Biochemist: The target is a LuxR family transcriptional regulator from a Betaproteobacteria bacterium: MLRRRPQPEAHRRSRRASETETLNAFAATRGLTPAEMGVLTLLLDGKTPKEIAATRGVAISTVRTQLKRLFAKTGTRRQADLVRWALGGS

The starting antibody Fv, numbered sequentially along each chain, is: VH: QVQLLESGGKLVKPGGSLRLSCAASGFLDDDGAMIWIRQAPGKGLEWISYIFLLNGNKIYADSLMGRFTISRDNAKNSLYLQMNSLRTEDTAVYYCARDDFQFDDDDTIIWVIVHWGQGTLVTVSS VL: DIVMTQSPLSLPVTPGEPASISCRSSQSLLDSDGNNDLEWYLQKPGQSPQLLIYLDSERASGVPDRFSGSGSGTDFTLKISRVEAEDAGVYYCMQSYRDPLTFGGGTKVEIK

Structural biologist: Every structure and binding outcome here is computed, not measured.

Biochemist: Is the first round's mutation, heavy I35Y, a gain or a loss for binding?

Structural biologist: A predicted loss. Heavy Ile35 has no steady target contact, yet with tyrosine the complex cannot be modelled reliably. The ring may crowd neighbouring binder residues.

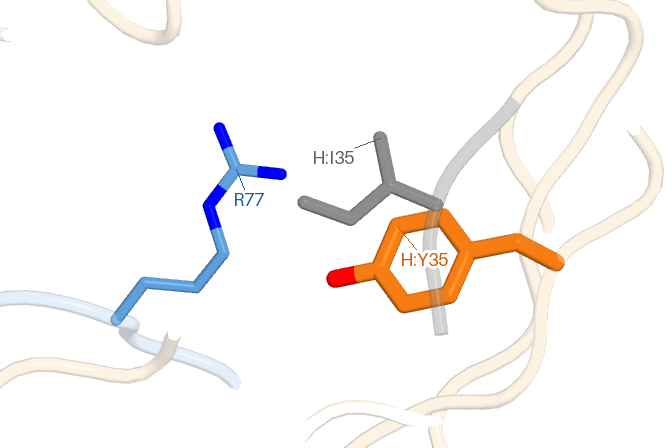
Heavy I35Y near target Arg77, with the old side chain gray, the new one orange and target residues blue. In every panel, a dashed line is a polar contact in that particular model; the discussion ignores those that don't recur across predictions.

Biochemist: Do heavy D106P and D107E give better affinity than the parent, our best design so far?

Structural biologist: No, poorer predicted affinity. Heavy Asp106 grazes target Lys50, while heavy Asp107 lies against Pro49, Lys50 and Ile60 and salt-bridges Arg64. The variant's placement is uncertain; either proline's rigidity or glutamate's length could disturb this loop.

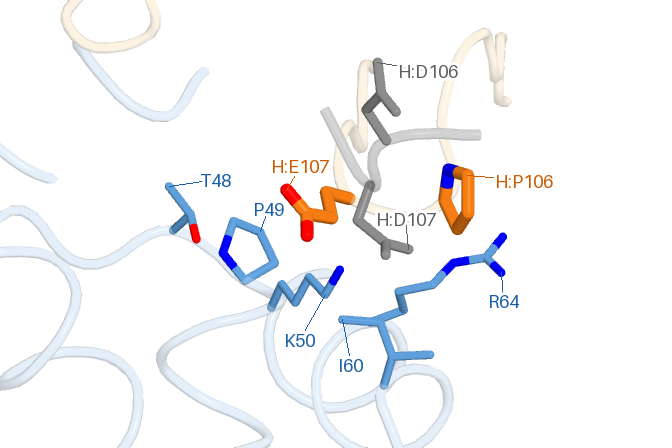
Heavy D106P and D107E with target Lys50, Ile60 and Arg64.

Biochemist: Would ordering heavy Y50F give me a better binder?

Structural biologist: No, an equivalent one is predicted, so the parent stays. Either ring rests on target Arg77, suggesting the hydroxyl is dispensable.

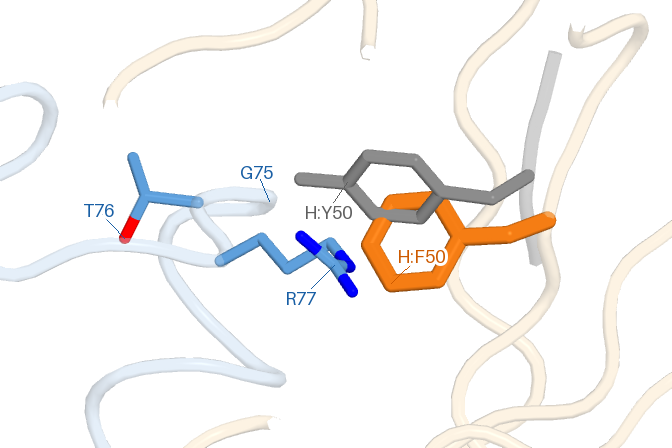
Heavy Y50F with target Gly75, Thr76 and Arg77.

Biochemist: Would heavy I113P hurt the grip?

Structural biologist: No, binding is expected to hold steady, and the parent stays. Proline gives up isoleucine's faint touch on target Arg77. That arginine also loses contact with light Leu101 and a hydrogen bond from heavy Trp111, apparently at little cost.

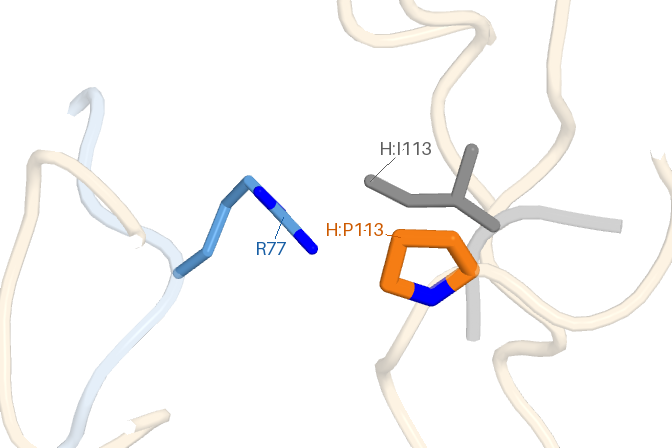
Heavy I113P near target Arg77.

Biochemist: Is heavy D105N with light D99N a gain or a loss?

Structural biologist: A predicted wash; neither is kept. Heavy Asn105 still brushes target Lys50. Light Asn99 removes a negative charge near target Asp81 and skims Gly75. The binder shifts and trades contacts, perhaps offsetting any relief from repulsion.

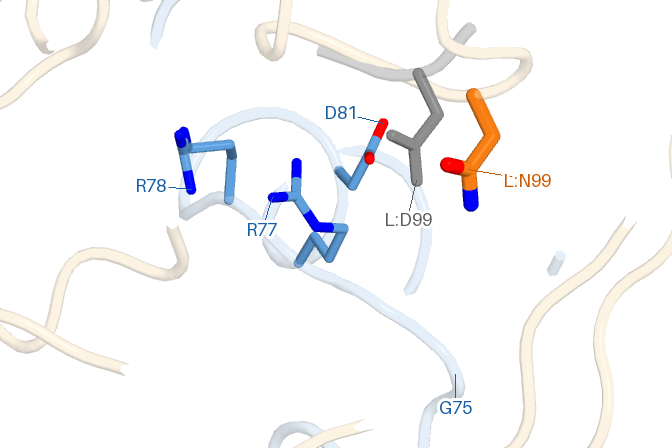
Light D99N with target Gly75 and Asp81.

Biochemist: Do heavy F101W and F103M improve affinity?

Structural biologist: No, computed affinity is poorer. Heavy Phe101 covers target Lys68 and Phe71, and heavy Phe103 meets Arg64 and Leu67. No dependable arrangement emerges with the bulkier tryptophan and flexible methionine, and either could be responsible.

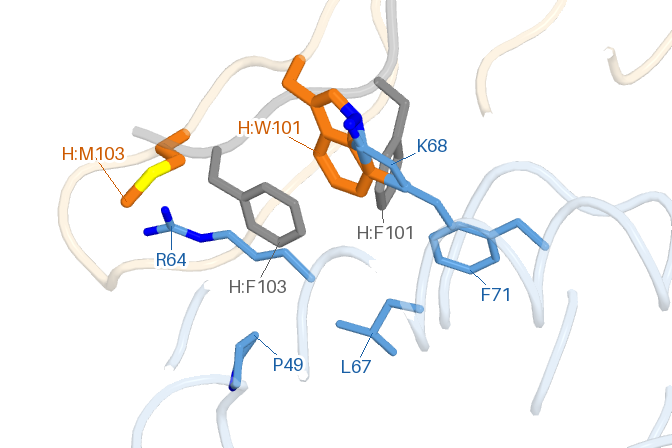
Heavy F101W and F103M with target Arg64, Leu67, Lys68 and Phe71.

Biochemist: Would heavy D106G with light L101Q make a better binder?

Structural biologist: No, a worse one is predicted. Heavy Asp106 hardly reaches target Lys50, while light Leu101 leans on Arg77. The variant has no clear placement; glycine might loosen its loop, or polar glutamine might spoil the packing.

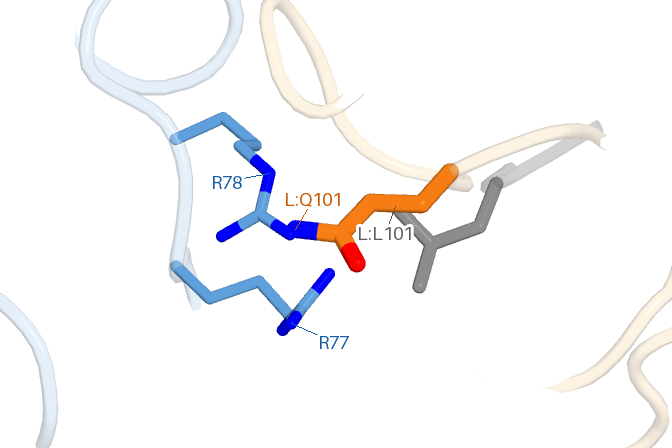
Light L101Q, overlaid on the parent's pose, with target Arg77 and Arg78.

Biochemist: Would heavy I109T weaken binding?

Structural biologist: Yes, according to the prediction. Heavy Ile109 sits against target Leu67 and Phe71, and with threonine the fit becomes uncertain. This hydrophobic patch probably suits a small polar side chain poorly.

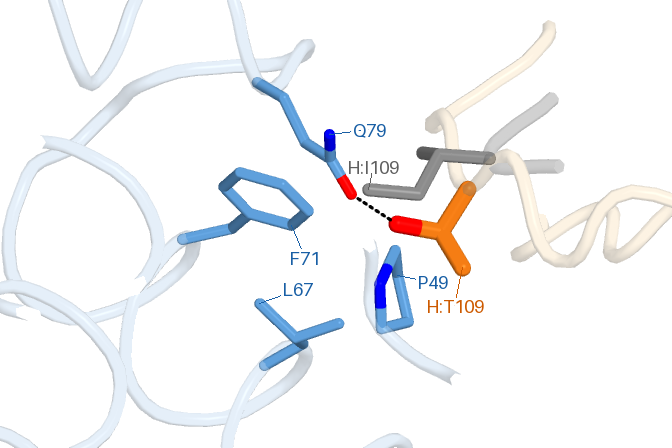
Heavy I109T with target Leu67 and Phe71.

Biochemist: Gain or loss for heavy F52S with D106H?

Structural biologist: A modelled loss, with no trustworthy complex. Heavy Phe52 spans target Phe71, Ala72 and Gly75, which serine could hardly cover. However, histidine also removes a negative charge near target Lys50, so the cause isn't isolated.

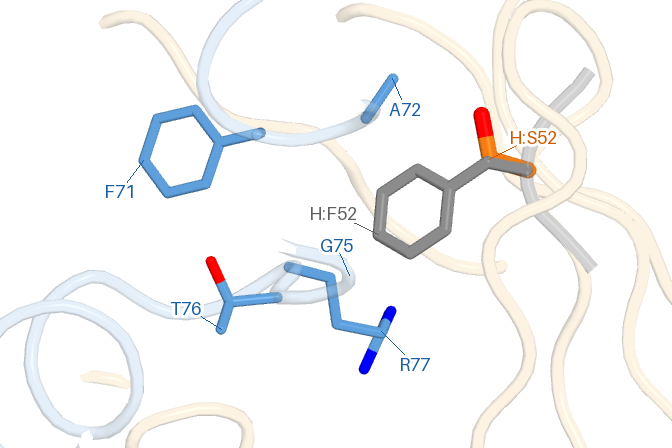
Heavy F52S, overlaid on the parent's pose, with target Phe71, Ala72 and Gly75.

Biochemist: Does heavy I113E give better affinity?

Structural biologist: No, poorer predicted affinity. Heavy Ile113 only grazes target Arg77, and the variant cannot be placed reliably. That faint contact doesn't explain the result, but a nearby arginine seemingly doesn't guarantee that an acid fits.

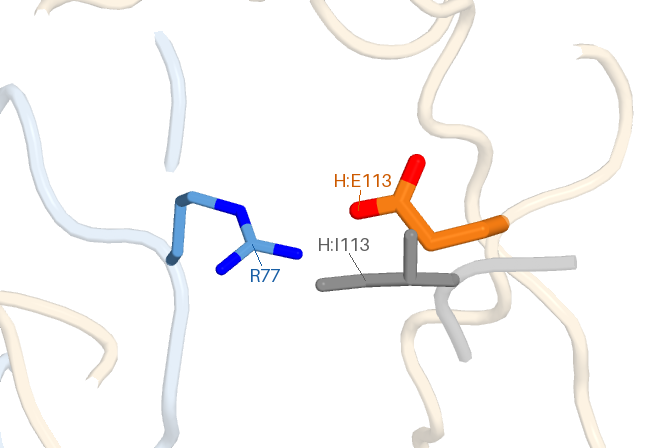
Heavy I113E near target Arg77.

Biochemist: Would ordering heavy I35W with L54D get me a better binder?

Structural biologist: No, a worse one is expected, and its docking is unresolved. Tryptophan may crowd heavy position 35, as tyrosine might. Aspartate replaces a leucine lying on target Arg69 and Ala72, possibly sacrificing useful nonpolar surface.

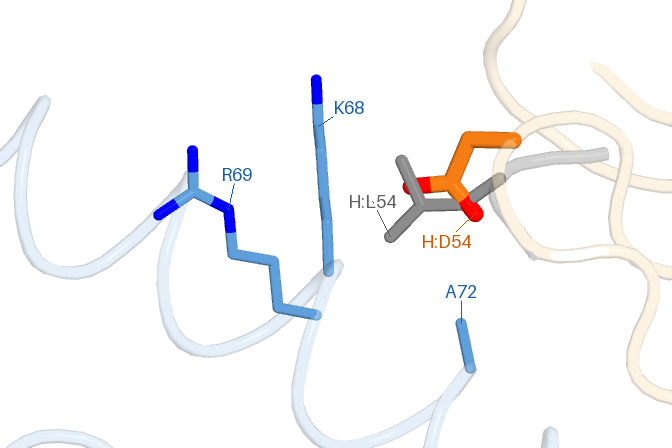
Heavy L54D, overlaid on the parent's pose, with target Arg69 and Ala72.

Biochemist: Would heavy F103Y with W111Y hurt the grip?

Structural biologist: No, predicted binding improves, making this the parent. Heavy Tyr103 keeps target Arg64, leaves Leu67 and hydrogen-bonds to Lys68. Heavy Tyr111 keeps target Phe71 but trades tryptophan's contacts with Arg77 and Arg78 for a hydrogen bond from its own backbone to Arg78. The binder shifts, drawing heavy Phe101 away from target Lys68 and Phe71. Tyrosine's mix of ring and hydroxyl may suit this partly charged surface, though neither mutation earns sole credit.

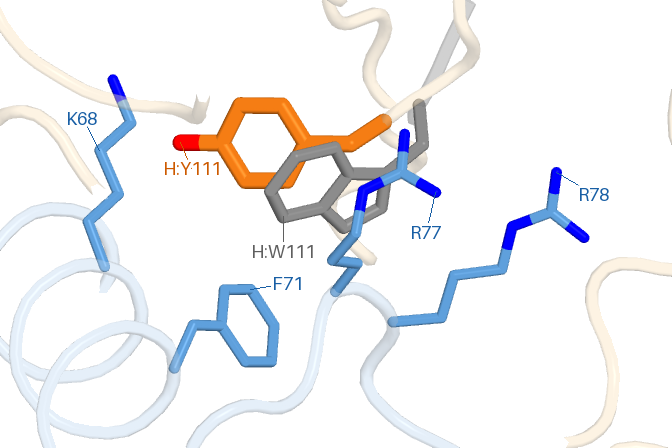
Heavy W111Y with target Phe71, Arg77 and Arg78.

Biochemist: Is heavy D99E with light Y97V a gain or a loss?

Structural biologist: A computed loss, leaving the binding geometry unclear. Heavy Asp99 salt-bridges target Arg77, while light Tyr97 rests on Arg84 and hydrogen-bonds to it through its backbone. Glutamate may overreach, or valine may offer too little surface.

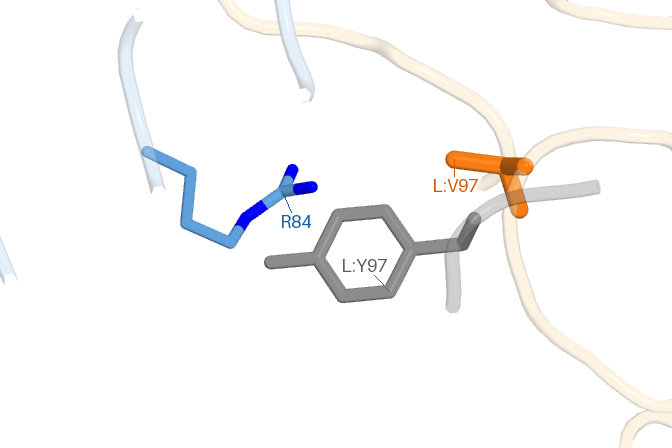
Light Y97V with target Arg84.

Biochemist: Does heavy L54F beat the parent's affinity?

Structural biologist: Yes, predicted affinity is better, and the mutation is kept. Leucine touches target Lys68, Arg69 and Ala72; phenylalanine retains Arg69 and Ala72. No new partner explains the gain, but the flat ring may fit this helix surface more snugly.

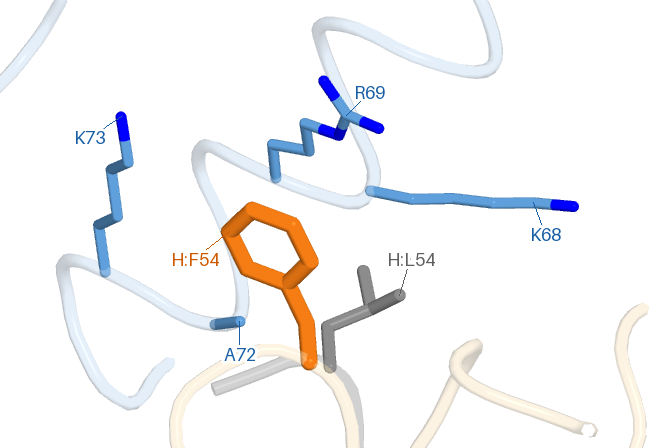
Heavy L54F with target Lys68, Arg69 and Ala72.

Biochemist: Would heavy V112Q give me a better binder?

Structural biologist: No, a far worse one is predicted. Valine's slight touch on target Arg77 disappears and the binder shifts. Despite new contacts elsewhere, heavy Tyr103 loses its hydrogen bond to target Lys68, and heavy Asp106 its hold on Thr48 and the Lys50 backbone. Valine probably supports the loop's shape.

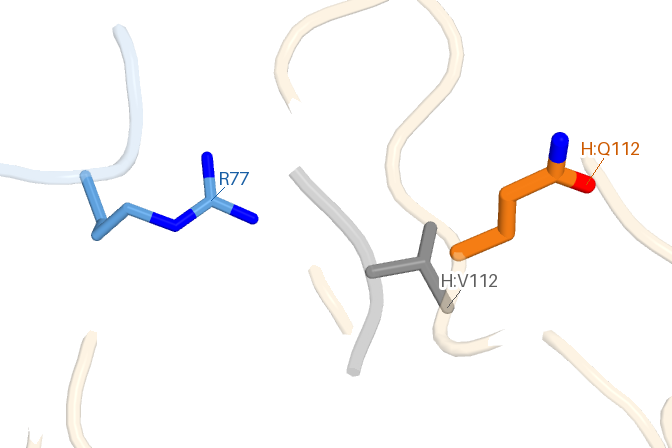
Heavy V112Q near target Arg77.

Biochemist: Would light N35Y with S57P weaken binding?

Structural biologist: No, modelled binding improves, and both carry forward. Neither original residue steadily contacts the target. Light Tyr35 now lies against target Leu2 and Arg4, while light Pro57 brushes Arg5. Heavy Asp104, heavy Asp106 and light Asp33 also engage this N-terminal stretch, although heavy Ile109 leaves target Leu67. The ring's reach may help, but proline could contribute too.

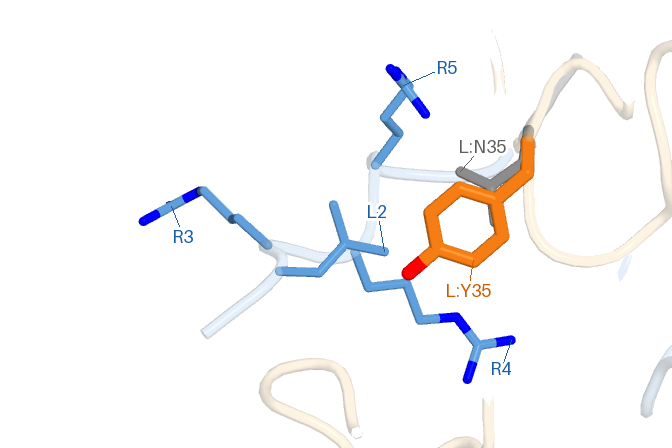
Light N35Y with target Leu2 through Arg5, the old binder overlaid on the new pose.

Biochemist: Is heavy F101D with light D99L a gain or a loss?

Structural biologist: A predicted gain, and both are kept. Heavy Phe101 scarcely reaches target Lys68 in this parent, whereas aspartate forms a salt bridge with it. Light Asp99 only skims target Gly75, whereas leucine settles against Arg77. Heavy Ile109 regains target Leu67, and backbone hydrogen bonds form from heavy Tyr111 to Arg77 and light Ser96 to Arg78. Charge pairing and nonpolar packing may both help; this round cannot separate them.

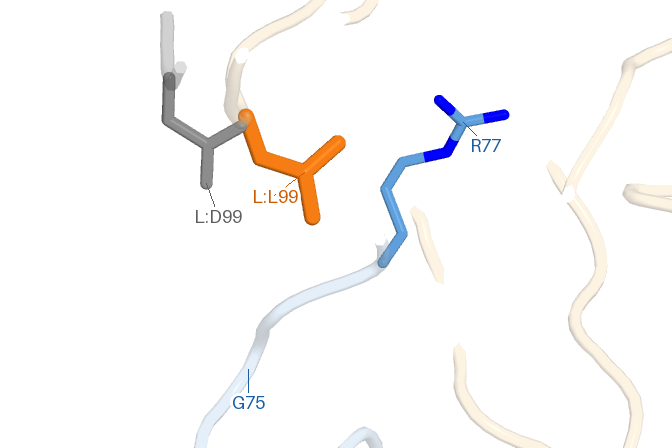
Light D99L with target Gly75 and Arg77.

Biochemist: Which design is best overall?

Structural biologist: That one, predicted to bind far better than the start. It carries heavy L54F, F101D, F103Y and W111Y, plus light N35Y, S57P and D99L: VH: QVQLLESGGKLVKPGGSLRLSCAASGFLDDDGAMIWIRQAPGKGLEWISYIFLFNGNKIYADSLMGRFTISRDNAKNSLYLQMNSLRTEDTAVYYCARDDDQYDDDDTIIYVIVHWGQGTLVTVSS VL: DIVMTQSPLSLPVTPGEPASISCRSSQSLLDSDGYNDLEWYLQKPGQSPQLLIYLDPERASGVPDRFSGSGSGTDFTLKISRVEAEDAGVYYCMQSYRLPLTFGGGTKVEIK

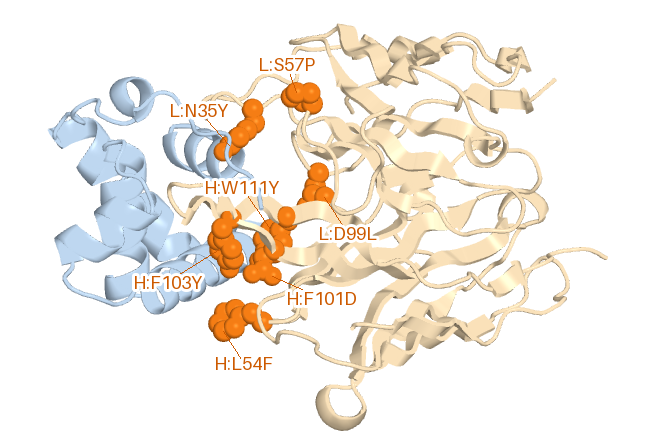
The whole final complex, with the target pale blue, the binder pale orange and mutated side chains as orange spheres.

Biochemist: What does this target want from a binder?

Structural biologist: The predictions favor a hydrophobic centre, with heavy Phe52, Phe54, Ile109 and Tyr111 covering the target helix around Leu67, Phe71 and Ala72. Around it, they favor acids paired with basic target residues: heavy Asp99 with Arg77, Asp101 with Lys68 and Asp107 with Arg64, plus light Asp37 and Glu39 with Arg78. Heavy Tyr103 adds a hydrogen bond to target Lys68, and light Tyr35 reaches the target's N-terminus. Target Arg77 is flanked by a ring at heavy 50 and leucines at light 99 and 101.

They disfavor large rings at heavy 35, threonine at heavy 109, glutamine at heavy 112 and glutamate at heavy 113, so even residues with little target contact deserve care. Preferences drawn from paired mutations are less certain.